The target is an ATP synthase F1 complex delta/epsilon subunit N-terminal domain-containing protein from Dependentiae bacterium.

Target sequence: MKLIISTPSSYRELSVAWLEFNAPTGNYVIQQGHAPMIMTLVPNQKLIFRLKSGKEESILIRQGMVTIGREETTAIITEQEA

Starting nanobody, numbered sequentially: QVQLQESGGGLVQAGGSLRLSCAASGSIGETELSGWYRQAPGKQRELLASIMDNGNTYYADSVKDRFTISRDNAKNTVYLQINSLKPEDTAVYYCNSIYWRPSGGGEKYWGQGTQVTVSS

This is the structural model for those sequences.
């Protein structure tokens, strides 16, 4: 799955096996083929993703949103902790 | 709903071995990834090993020479063999599983953990 992470200071394009995030409607763990959607992220929760190597990375999000598209998923982060 | 139960933890002397088990029950999705994690007091939970339904495995560098993940599909059970144990391996060990629907949505489930204590 193609994951784009855009922050105020950085831009990353990644190939990931899955993405986990928290939205007001609940916890989501998604992979390639998920239906399109747009969701705000719950503040002060982790965005977690698994690289194709098997490593997991996480980012603590102060404010952001996730857009799931047909070809790619984009996390737009407006504030994050260092 | 899936329920995970870890077992096989306990007190062991340094240099010893344990086999941890993670038995799954309940409704199972189509695609699964299973993992073993640990958390020592005051530390973050860390991924140790994972296994996919196709048999592909991953190991963290800190454990890849000592730990082995495996699965028994007939029993819906994932194992972690932990060898050459050190006092630093003392932690609560958790299993998890992720199941994906064909729509690409998934659910992550955690067990409650099993304590491993390694005495010097």
């Amino acid at each position: 799955m193609k994951l784009i992470i855009s922050t105020p200071s950085s831009y990353r394009e990644l190939s990931v096996a899955w993405l986990e995030f928290n939205a007001p409607t609940g916890n989501y763990v998604i992979q390639q083929g998920h239906a399109p959607m747009i969701m705000t992220l719950v503040p002060n929760q982790k965005l977690i993703f698994r690289l194709k190597s098997g490593k997991e990375e996480s980012i603590l999000i102060r404010q952001g949103m996730v857009t799931i598209g047909r070809e790619e998923t984009t996390a737009i982060i407006t504030e994050q902790e260092a | 709903q899936v329920q995970l139960q870890e077992s096989g933890g306990g007190l062991v002397q340094a240099g010893g071995s344990l086999r941890l088990s993670c038995a799954a029950s309940g409704s199972i999705g189509e695609t699964e990834l299973s993992g073993w994690y640990r958390q020592a007091p005051g530390k973050q939970r860390e991924l140790l090993a994972s296994i996919m339904d196709n048999g592909n495995t991953y190991y963290a560098d800190s454990v890849k020479d000592r730990f082995t993940i495996s699965r028994d599909n007939a029993k819906n059970t994932v194992y972690l063999q932990i060898n050459s144990l050190k006092p630093e391996d003392t932690a609560v060990y958790y299993c998890n599983s992720i199941y994906w629907r064909p729509s690409g949505g998934g659910e992550k489930y955690w067990g409650q953990g099993t304590q491993v204590t390694v005495s010097s």

All structures and binding outcomes here are computed predictions, with no measured affinities behind them.

Trial 1 changes I to V at position 98 and S to G at position 103, both in CDR3. Predicted binding is greatly reduced. In the starting design, which remains the parent, I98 rests against target W18 and V29, and S103 shares a backbone hydrogen bond with target H34. Both changes remove side-chain atoms, but the variant has no reliable pose to explain the loss.

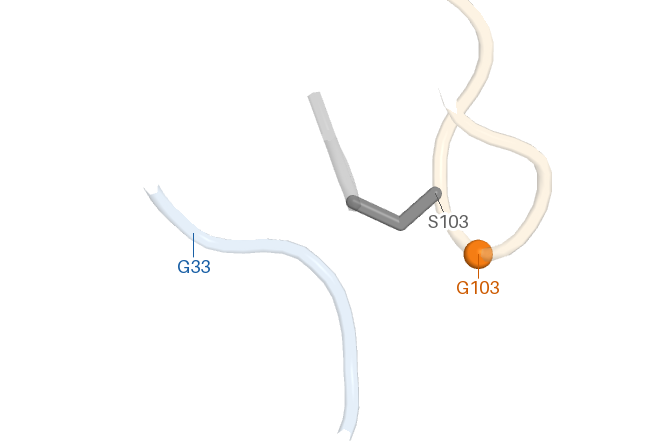
S to G at position 103 near target G33, overlaid on the parent's pose, with the old side chain gray, the new orange and the target blue. Only one of the repeated predictions is pictured each time, with dashes for its possible hydrogen bonds; the text counts only contacts that most of the models share.

Trial 2 changes W to H at position 100 and G to S at position 104 in CDR3, and is disfavored by the calculation. The parent's W100 lies against target W18, V29 and Q31, while G104 pairs with the Q31 backbone. The variant cannot be placed confidently; less hydrophobic surface or less backbone freedom could be responsible.

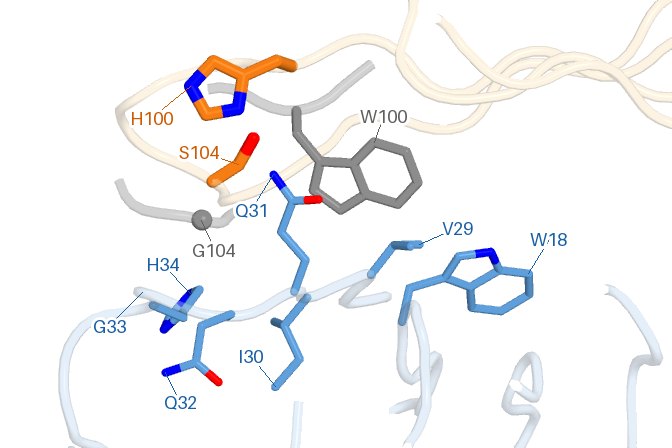
W to H at position 100 and G to S at position 104, overlaid on the parent near target W18 and Q31.

Trial 3 changes G to S at position 106 in CDR3 and is predicted to weaken binding sharply. The parent's G106 hydrogen-bonds to target V29, backbone to backbone. No dependable pose emerges with serine, suggesting that this close approach needs glycine's small size or unusual backbone angles.

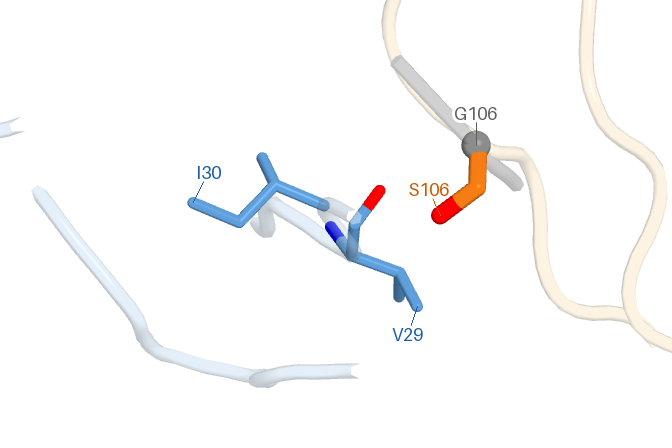
G to S at position 106, overlaid on the parent near target V29 and I30.

Trial 4 changes S to Q at position 50, W to I at position 100 and G to Q at position 104. The variant is expected to be a much weaker binder. The parent's S50, in CDR2, hydrogen-bonds to target R50. The changes may disturb that bond, aromatic packing or CDR3 backbone pairing, but the new pose is uncertain.

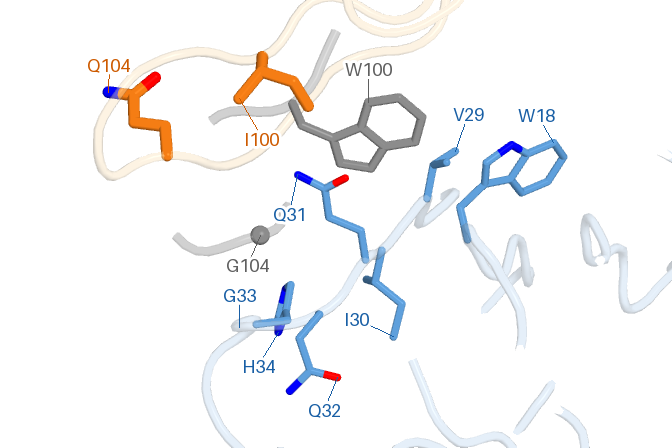
W to I at position 100 and G to Q at position 104, overlaid on the parent near target W18 and Q31.

Trial 5 changes I to V at position 98, W to F at position 100 and S to G at position 103. Predicted binding is greatly improved, and this variant becomes the parent. Binder V98 keeps target W18 but loses V29, and G103 only grazes target G33 to A35, without the former backbone bond. F100 retains tryptophan's partners and adds target I30. Elsewhere, binder Y37 takes over hydrogen bonding to target R50, S50 bonds to the target G54 backbone, K108 gains packing against target W18, and L33 loses its packing. Only F100 distinguishes this variant from trial 1, so it is decisive in this background, perhaps because its smaller ring seats better.

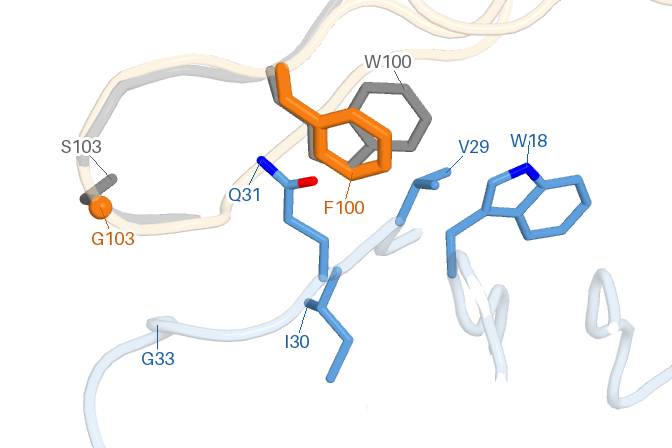
W to F at position 100 and S to G at position 103, with target W18, V29, I30, Q31 and G33.

Trial 6 changes L to V at position 33 in CDR1, leaving predicted binding essentially unchanged. Leucine only brushes target A17 and W18, whereas valine settles against W18. This hydrophobic contact apparently adds little, and the parent keeps leucine.

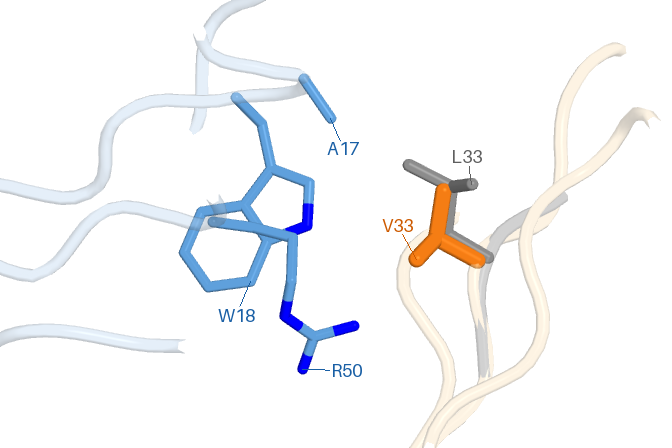
L to V at position 33, with target A17, W18 and R50.

Trial 7 changes F to Y at position 100, G to Q at position 103 and G to Y at position 106. The calculation strongly disfavors it and finds no reliable pose. A large ring at 106 plausibly obstructs backbone pairing with target V29, consistent with trial 3, although the other changes may contribute.

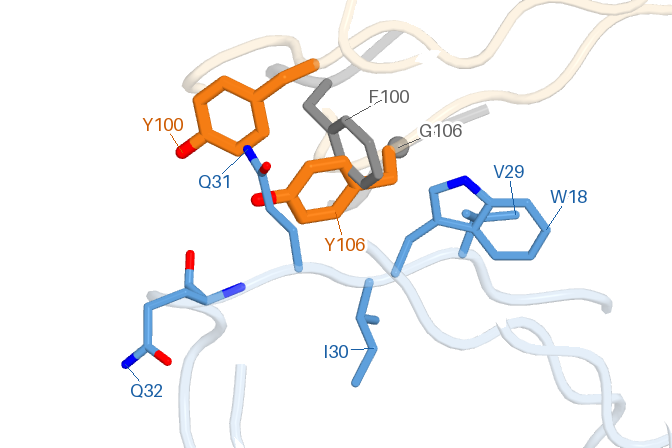
F to Y at position 100 and G to Y at position 106, overlaid on the parent near target W18 and V29.

Trial 8 changes Y to S at position 58 in CDR2, and predicted binding is reduced. Tyrosine lies against target G54 and K55. Serine keeps G54 and hydrogen-bonds to the target S53 backbone, but loses K55. The ring's broad packing surface appears to be worth more than the new polar bond.

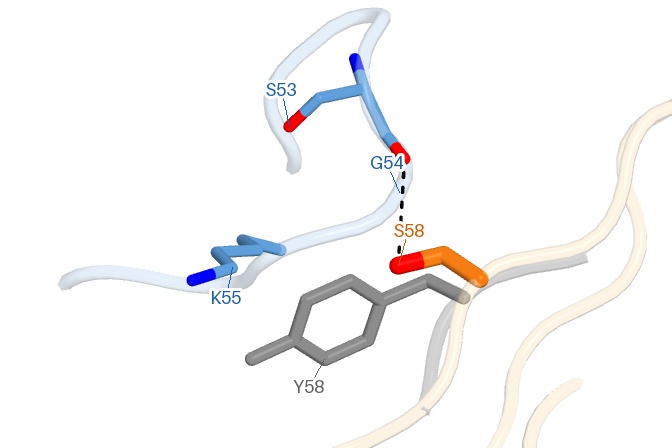
Y to S at position 58, with target S53, G54 and K55.

Trial 9 changes V to L at position 98 and G to D at position 104, giving what is expected to be a far weaker binder. Its placement is unresolved. Leucine may crowd target W18 where valine fits, or aspartate may hinder backbone pairing with target Q31.

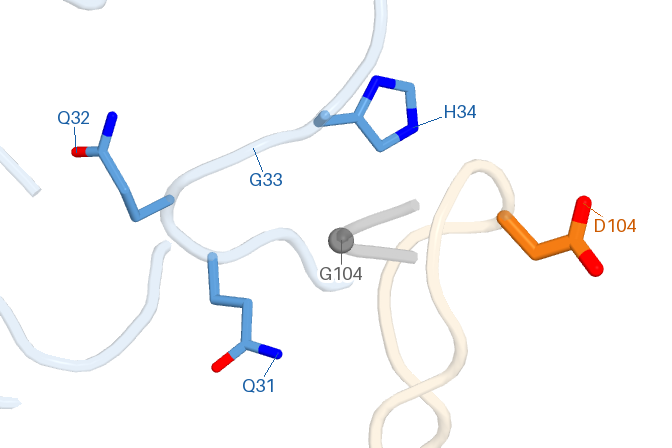
G to D at position 104, overlaid on the parent near target Q31 to H34.

Trial 10 changes E to P at position 32 in CDR1 and G to T at position 105 in CDR3. The pair is predicted to strengthen binding and is carried forward. Binder G105 only skims target V29 and H34, whereas threonine hydrogen-bonds to H34. Neither residue at 32 makes steady target contact. The new bond is a plausible cause, but proline might also help by stiffening CDR1.

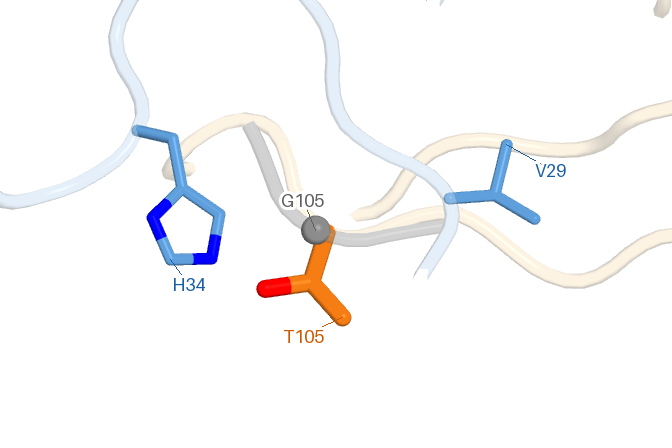
G to T at position 105, with target V29 and H34.

Trial 11 changes S to E at position 34, M to I at position 52 and F to L at position 100. Predicted binding is greatly reduced, with no trustworthy pose. The parent's S34 in CDR1 and M52 in CDR2 make only glancing contacts around target R50. Removing the aromatic ring beside target W18 may be costly, but that change is not isolated.

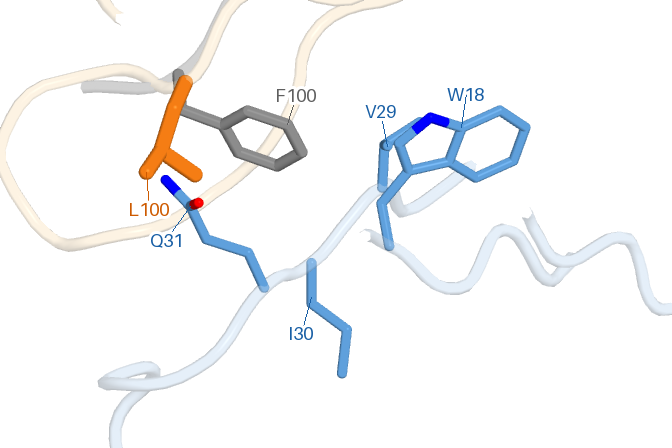
F to L at position 100, overlaid on the parent near target W18 and V29 to Q31.

Trial 12 changes F to W at position 100 and G to T at position 104, and is strongly disfavored by the calculation. Tryptophan gains a hydrogen bond to the target V29 backbone but loses I30, while threonine loses the backbone bond to target Q31. Binder V98 shifts from target W18 to V29, and T105 meets target Y28. The added bulk seems to reseat CDR3 less favorably.

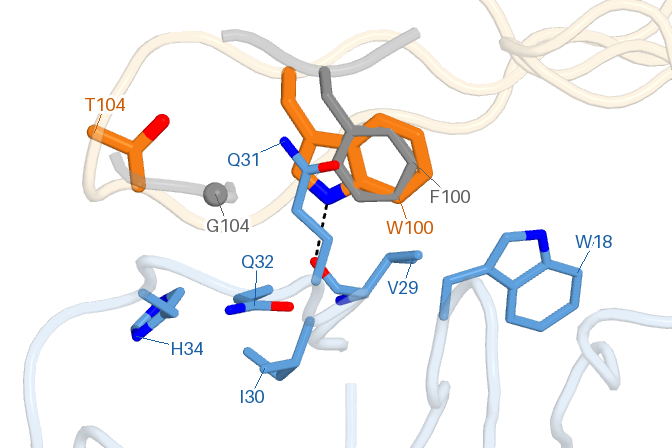
F to W at position 100 and G to T at position 104, with target W18, V29, I30, Q31 and H34.

Trial 13 changes G to L at position 106 and K to Q at position 108 in CDR3. A much weaker binder is expected. The parent's K108 lies along target W18 and forms a salt bridge with target E20, which neutral glutamine cannot do. Leucine may also block the approach to target V29, though no convincing pose is found.

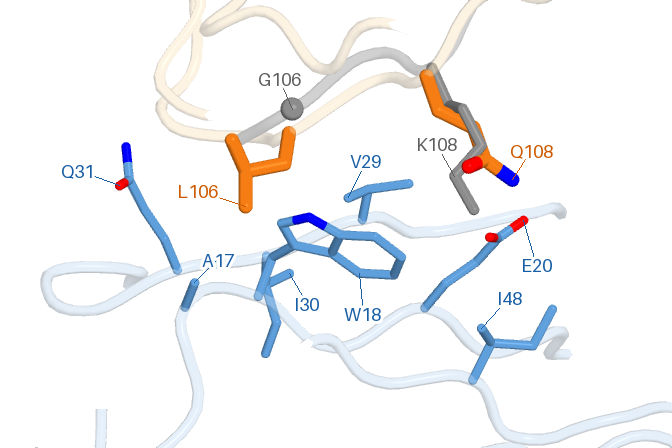
G to L at position 106 and K to Q at position 108, overlaid on the parent near target W18, E20 and V29.

Trial 14 changes L to M at position 33, G to P at position 104 and K to H at position 108. Together they are predicted to weaken binding severely. Proline restricts the backbone that pairs with target Q31, and histidine, shorter and mostly neutral, is a poorer partner for target E20. With the pose undetermined, these explanations remain tentative.

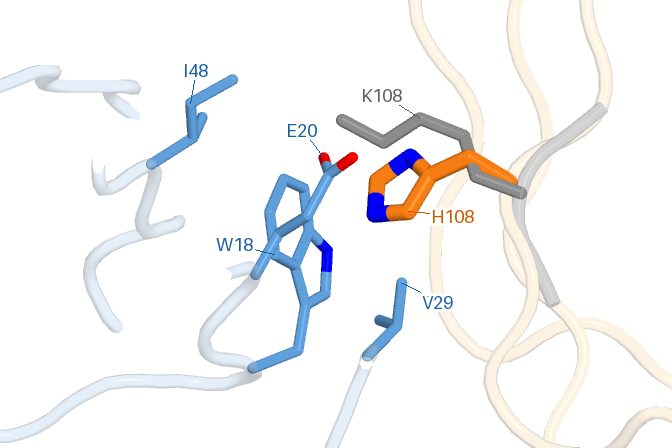
K to H at position 108, overlaid on the parent near target W18 and E20.

Trial 15 changes Y to A at position 58, G to T at position 104 and G to I at position 106. Predicted binding is sharply reduced, and the variant has no settled pose. Alanine removes the ring covering target G54 and K55, while the branched side chains probably hamper backbone pairing with target Q31 and V29.

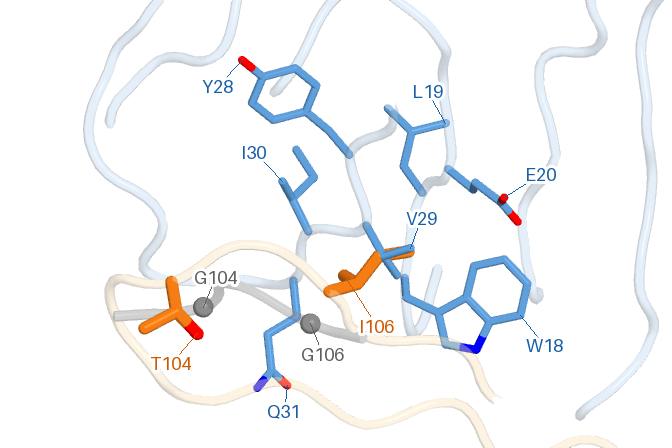
G to T at position 104 and G to I at position 106, overlaid on the parent near target V29 and Q31.

Trial 16 changes S to Y at position 50 and V to I at position 98, a combination heavily disfavored by the calculation. Tyrosine trades serine's bond to target G54 for one to W18 and packs against R50. Isoleucine adds target V29, and binder Y58 reaches target S53. However, framework Y37 and L47 lose their packing against target E56, and L47 also loses K55. These losses may outweigh the gains.

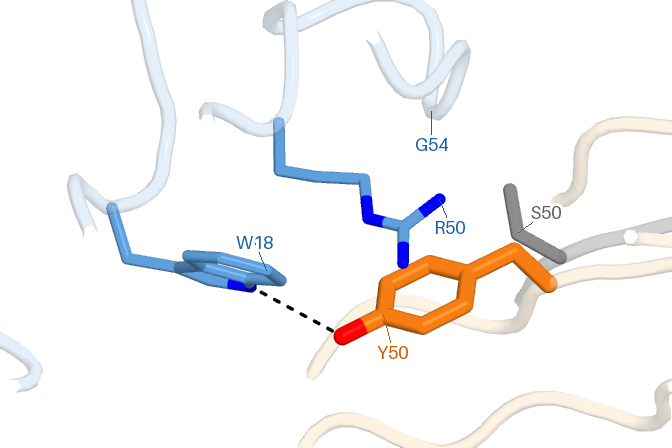
S to Y at position 50, with target W18, R50 and G54.

Trial 17 changes M to L at position 52 in CDR2. Predicted binding is improved, and the change is kept. Both residues only graze target A17, R50, K52 and G54, with methionine also brushing L51, so the contacts do not explain the gain.

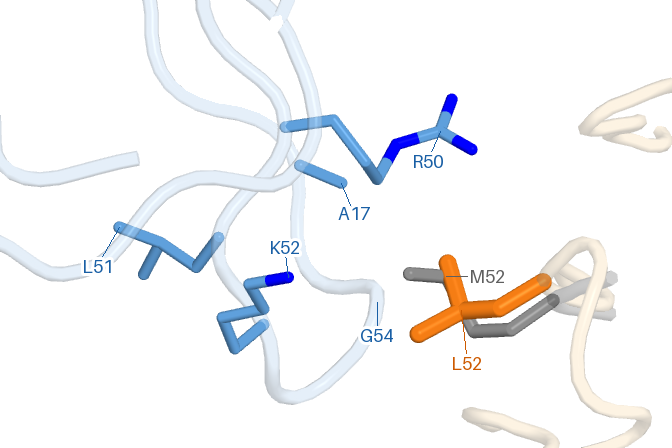
M to L at position 52, with target A17, R50, L51, K52 and G54.

The best design, from trial 17, carries P32, L52, V98, F100, G103 and T105, and is expected to be a much stronger binder than the starting nanobody.

Final sequence: QVQLQESGGGLVQAGGSLRLSCAASGSIGETPLSGWYRQAPGKQRELLASILDNGNTYYADSVKDRFTISRDNAKNTVYLQINSLKPEDTAVYYCNSVYFRPGGTGEKYWGQGTQVTVSS

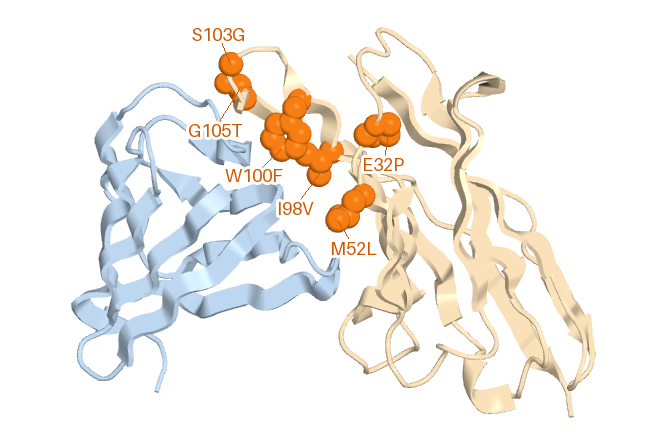
The final complex, with the target pale blue, the binder pale orange and side chains that differ from the start as orange spheres.

The predictions favor a CDR3 that pairs its backbone with target Q31 and V29 through G104 and G106. Every variant replacing either glycine is disfavored, although only 106 is tested alone. Between them, threonine can hydrogen-bond to target H34. Around target W18, the preferred arrangement is phenylalanine at 100, a compact valine at 98 and a lysine at 108 that also reaches target E20.

Along target R50 to E56, the predictions favor an aromatic Y58, a small polar S50 and preserved framework contacts from Y37 and L47, with leucine at the peripheral position 52. Binder position 33 accepts leucine or valine. Bulk at 50 and loss of charge at 108 appear best avoided, though that evidence comes from combined changes, as does trading established packing for a new hydrogen bond, which is also disfavored on its own at 58.